Mutating a nanobody against a HEPN domain protein

The target is a HEPN domain-containing protein from Alphaproteobacteria. The site lies across several of its helices and the neighbouring loops, including the tail of the chain shown here.

Target sequence: MAEAYNQSALRHYFDSEKLADLGRFDNAGHLIGFAAECALKHAFAIMEPVNSPRVHLPDLANALLKHVKSRNSQETALRNLLAQTKGGFFDDWRVAARYEIDGLVDQATYRKWRGLAQRAIGAAGLRP

The binder is a 112-residue nanobody that starts as: EVQLVESGGGLVQAGGSLRLSCVASGITISDDVMAWYRQPPGNERDWVATIDAEGTYYADSVKGRFTVSRDNAKNTLYLQMNSLEPEDTATYYCWDLNKNIWGQGTLVTVSS

All structures and binding changes here are computed, and none is measured. Numbering is sequential along each chain and follows no antibody scheme. Each mutant is made from, and compared with, the best design so far, called the template.

We begin with N100Q in the binder's CDR3 loop, where the asparagine rests against target F14. Should this mutation be made, recognition of the target is predicted to deteriorate sharply. The mutant cannot be placed reliably on the target, so there are no new contacts to read. Glutamine keeps the amide and adds only a methylene, which suggests that length matters here.

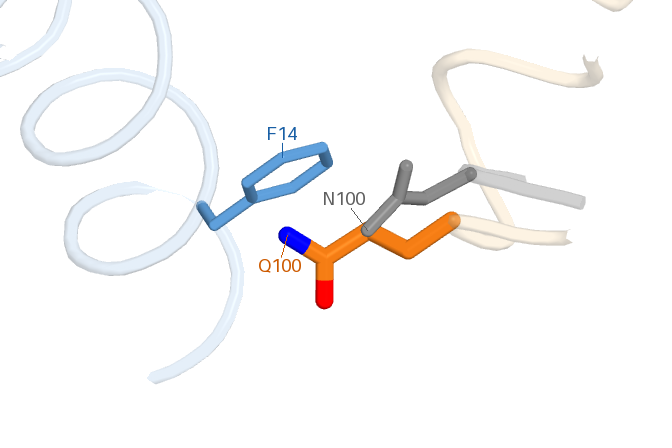
N100Q beside target F14, with the old side chain gray, the new one orange and the target's residues blue. Throughout, dashed lines are the polar contacts of just the one model drawn; only those that persist from model to model count as bonds in the text.

L97M changes a CDR3 leucine that sits against target Y13, Q118 and I121. Predicted affinity for this mutant goes up. Methionine meets the same residues, so new partners do not explain the gain; its flexible, unbranched chain may simply settle among them more easily. L97M joins the template.

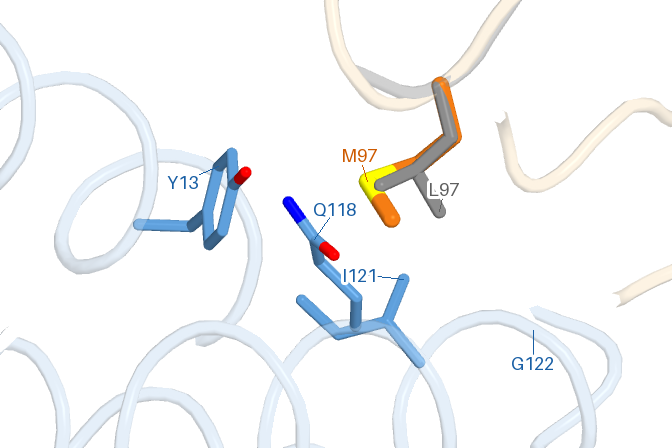
L97M with target Y13, Q118, I121 and G122.

N100Q now returns on the template carrying M97, where the asparagine still touches target F14. This mutant is a far weaker predicted binder than the template. Again no dependable binding arrangement emerges, so the nearby methionine does not appear to make the longer amide acceptable.

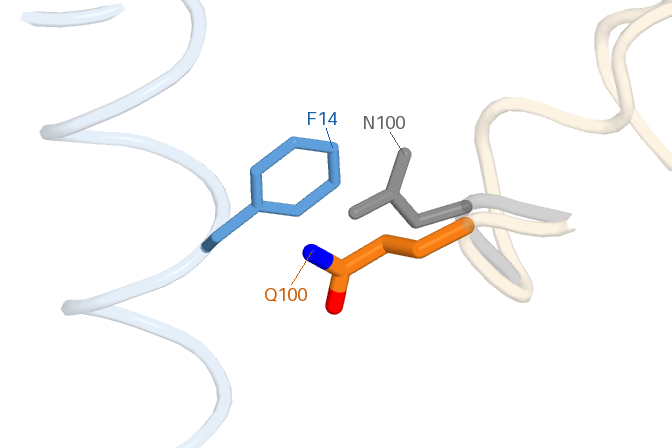
N100Q shown with target F14.

D32N removes a negative charge from a CDR1 residue that has no lasting contact with the target. On evaluation, this binder is expected to bind more weakly than the template. The asparagine has no regular partner either, leaving the loss unexplained by contacts. The aspartate might help shape its loop or contribute longer-range attraction.

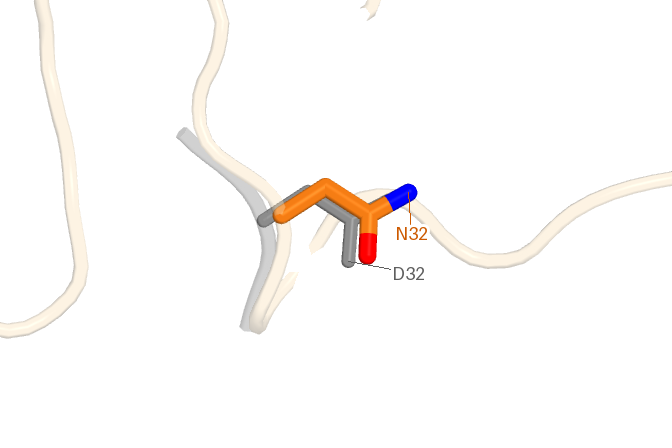
D32N, with no target residue near enough to draw.

Y57I replaces a CDR2 tyrosine lying against target A77 and A123. Assessed in the model, the binder performs much like the template. Isoleucine keeps both partners and also reaches target S73 and Q74. Touching more residues evidently need not mean a better fit, and the template keeps its tyrosine.

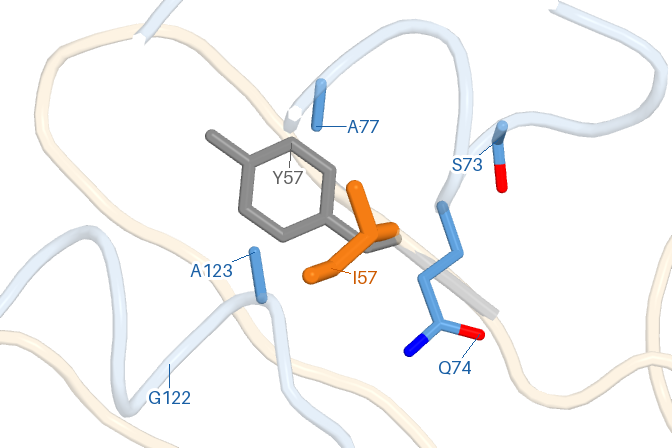
Y57I with target S73, Q74, A77, G122 and A123.

E54K reverses the charge of a CDR2 residue that leans on target R119. The computed binding call is essentially no change. Lysine leans on the same arginine. An important charge attraction should have suffered from this swap, so the contact probably depends little on charge. E54 stays.

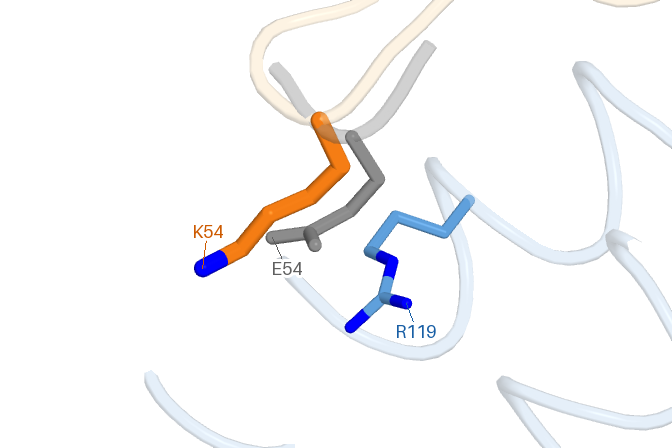
E54K beside target R119.

G55F puts an aromatic ring on a CDR2 glycine with no consistent target contact. Should it be made, predicted recognition deteriorates greatly. The phenylalanine only grazes target R119, and the binder shifts. Binder W47 leaves target Q74, binder E54 leaves target R119, and binder D60 loses its hydrogen bond to target N72. Glycine allows backbone angles that other residues resist, so the loop may need that freedom, or may lack room for a ring.

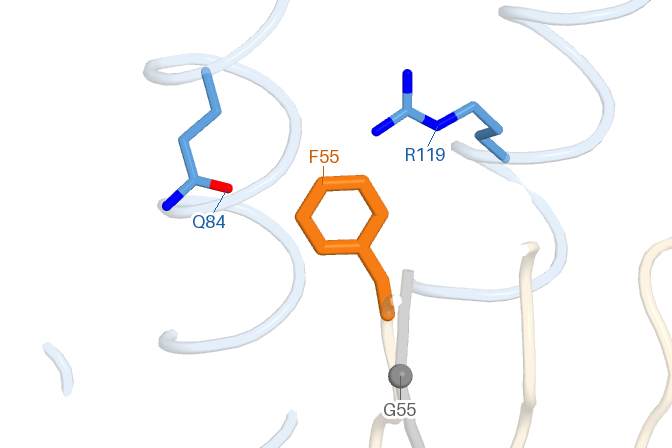
G55F with target Q84 and R119.

M97F exchanges the methionine nestled among target Y13, Q118 and I121 for phenylalanine. Predicted affinity goes down steeply, and the model finds no trustworthy placement for the mutant. Both side chains are hydrophobic, so the likely problem is shape: a broad, rigid ring cannot bend to follow the surface as methionine can.

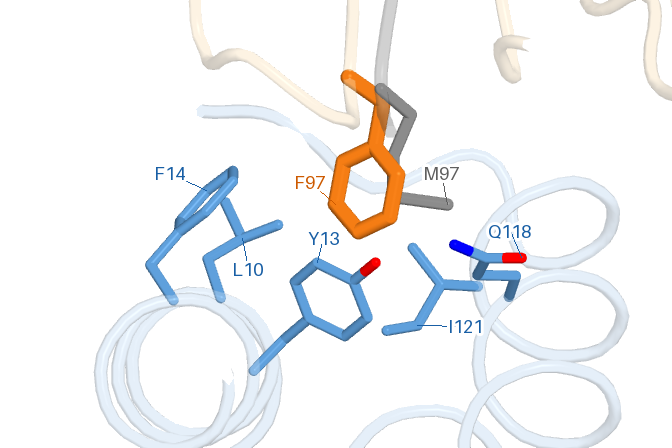
M97F with target L10, Y13, F14, Q118 and I121.

A53E adds an acid at a CDR2 position that does not regularly touch the target. This mutant is about the same as the template in predicted binding. The glutamate finds no steady partner, although elsewhere binder E44 gains a salt bridge to target R127. That bridge brings no clear net benefit, and the mutation is not kept.

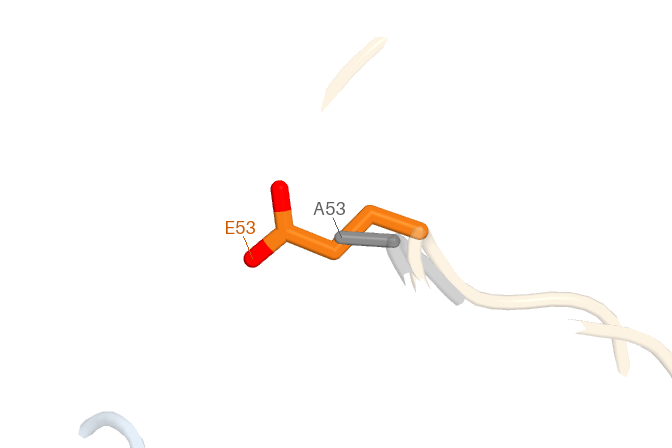
A53E, with no target residue within drawing range.

N100D turns the amide against target F14 into an acid of nearly the same size. Once evaluated, this binder is predicted to bind more weakly than the template. Aspartate still touches F14, and the loss is milder than with glutamine. A plausible reading is that the length fits, but a charge beside the nonpolar ring is costly.

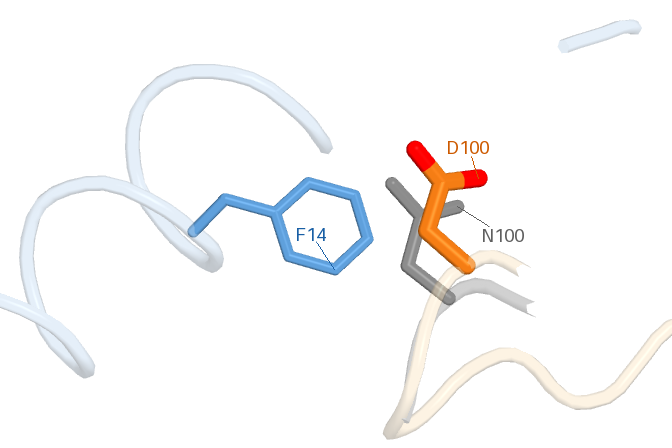
N100D beside target F14.

V33S puts a smaller, polar residue in place of the CDR1 valine that contacts target Q118. In the computed assessment, the binder outperforms the template by a wide margin. Serine keeps the contact and adds a hydrogen bond to Q118, and the binder repositions. In its framework, W47 trades target Q74 for G122 and A123, E44 meets target R127, and Y37 gives up its packing and backbone hydrogen bond with target L126. Either the new hydrogen bond or the removal of valine's bulk could be responsible, and this mutant alone cannot separate them. V33S joins L97M in the template.

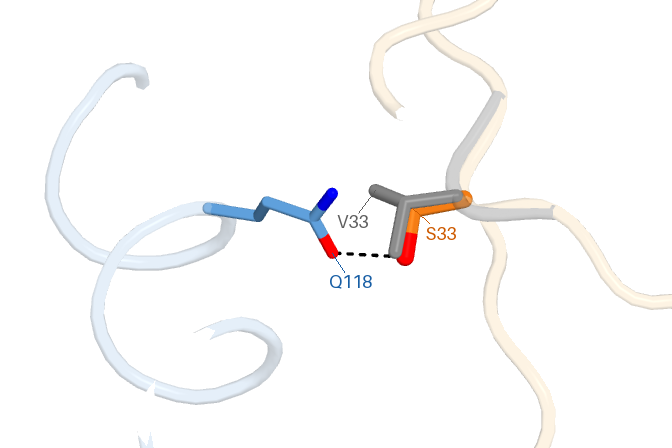
V33S beside target Q118, with the old binder laid onto the new pose.

M97Q makes position 97 polar. In the repositioned template, the methionine touches target Q118 and I121 while its backbone hydrogen-bonds to target Y13. The predicted binding call is no real change. Glutamine keeps the Y13 bond and Q118 contact and adds a hydrogen bond to the Q118 backbone, but it leaves I121, and binder S33 loses its bond to Q118. These changes may cancel, and a flexible, unbranched shape seems more important here than hydrophobicity. M97 stays.

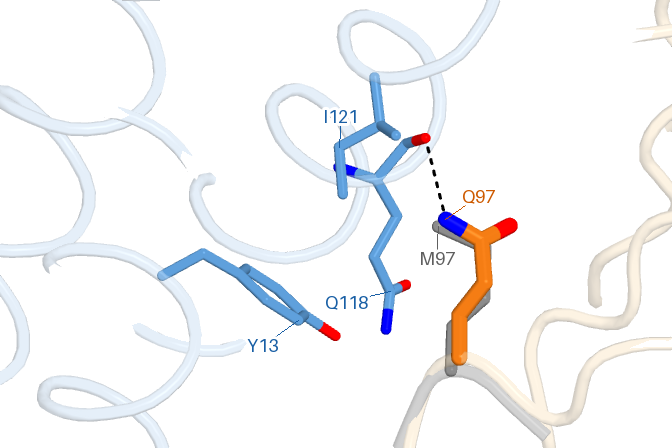
M97Q with target Y13, Q118 and I121.

N100R places a long, positively charged side chain where the asparagine meets target F14. Should this mutation be made, recognition is expected to deteriorate severely. The modelled complex is too uncertain to interpret, but the result fits the idea that this position tolerates little extra length.

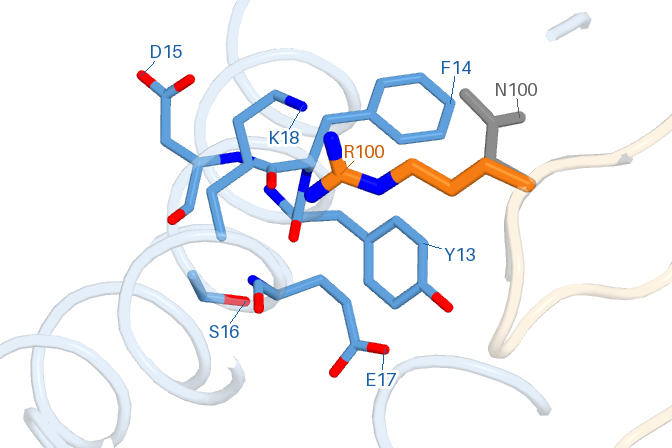
N100R laid onto the earlier design's pose, with target residues Y13 through K18.

Y57L changes the CDR2 tyrosine, which in the current template both touches and hydrogen-bonds to target R119. Predicted affinity goes up. Leucine gives up the hydrogen bond but stays against R119 and also reaches target A77. Binder W47 now meets A77 too, and binder D60 leaves target S73 and hydrogen-bonds to the A77 backbone. The compact side chain may let this region close around A77. Isoleucine was neutral before the binder shifted, so the difference could reflect either branching or the template. Y57L is carried forward.

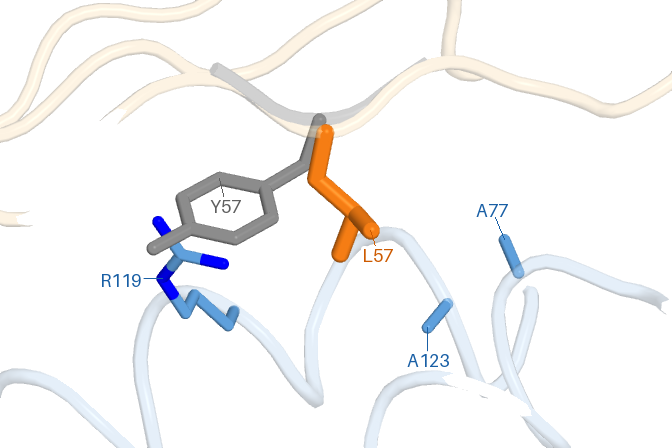
Y57L with target A77, R119 and A123.

Y58V shrinks the neighbouring CDR2 tyrosine, which only brushes target A77. In modelled binding, this mutant is hardly different from the template. Valine brushes A77 just as lightly, while binder W95 loses contact with target I121. The ring appears to contribute little, but the mutation offers no gain and is not kept.

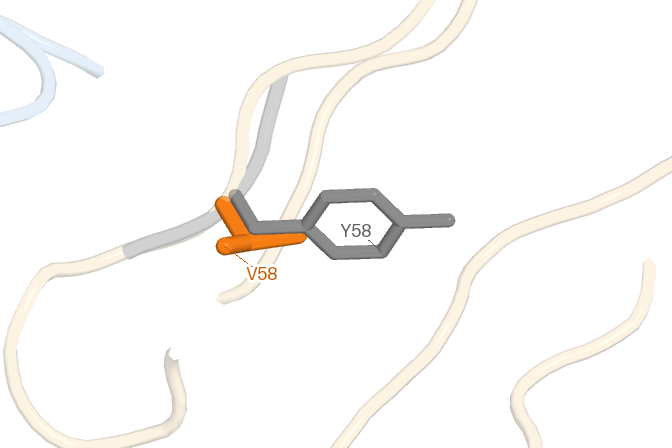
Y58V, with no target residue close enough to show.

S33A removes the hydroxyl from the serine that touches and hydrogen-bonds to target Q118. On evaluation, this binder is predicted to bind about as strongly as the template. Alanine keeps the contact without the bond, and binder D60 picks up target Q74. This suggests that the gain from V33S owes more to smaller size than to hydrogen bonding. Serine remains in the template.

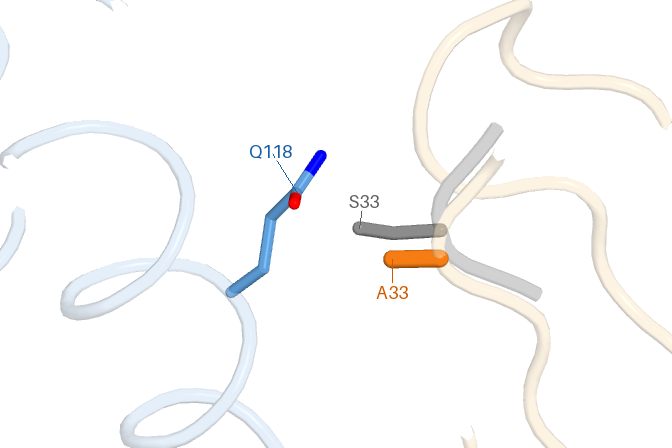
S33A beside target Q118.

L57P substitutes proline for the leucine lying against target A77 and R119. As assessed by the model, the binder underperforms the template. Proline keeps R119 but loses A77. Binder D60 also loses its bond to A77, and binder S33 no longer packs against target Q118. New hydrogen bonds from the backbones of binder D60 and S61 to target S73 do not compensate. Proline probably lacks the reach, or constrains the backbone unfavorably.

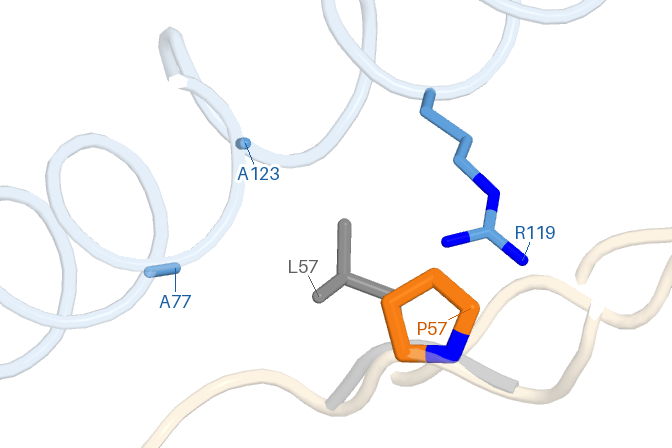
L57P with target A77, R119 and A123.

The best design overall is V33S+Y57L+L97M, predicted to bind far better than the start, with a confidently modelled interface. Its sequence is: EVQLVESGGGLVQAGGSLRLSCVASGITISDDSMAWYRQPPGNERDWVATIDAEGTLYADSVKGRFTVSRDNAKNTLYLQMNSLEPEDTATYYCWDMNKNIWGQGTLVTVSS

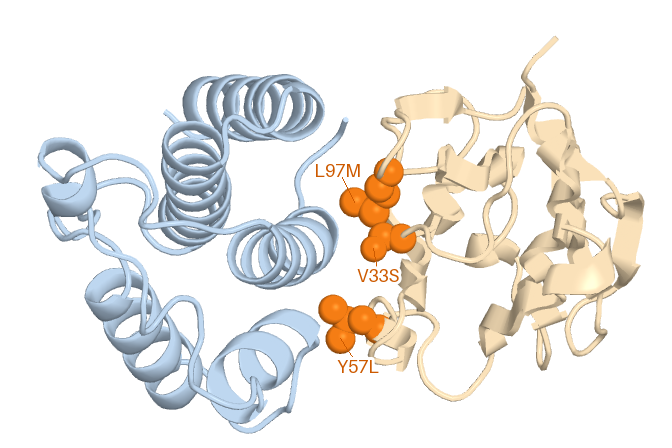
The final complex, with the target pale blue, the binder pale orange and the side chains that differ from the start as orange spheres.

The predictions favor a binder that uses both its loops and its framework. In CDR3, W95, M97, N98 and N100 together cover target Y13, F14, Q118 and I121, while D52 in CDR2 forms a salt bridge with target R119. Framework W47 lies on target A77, G122 and A123, framework D60 holds target T76 and A77, and framework Y37, E44 and W102 meet the target's tail at R127 and P128. Most of these binder positions are never mutated here, so their importance is inferred from contacts alone.

Among the binder positions tested, the predictions favor a small residue at 33, either serine or alanine, and leucine at 57. They favor a flexible, unbranched methionine or glutamine at 97 and the short, neutral asparagine at 100. Positions 53, 54 and 58 tolerate the substitutions tried. The changes to avoid are phenylalanine at 55 or 97, proline at 57, longer or charged side chains at 100, and asparagine in place of D32.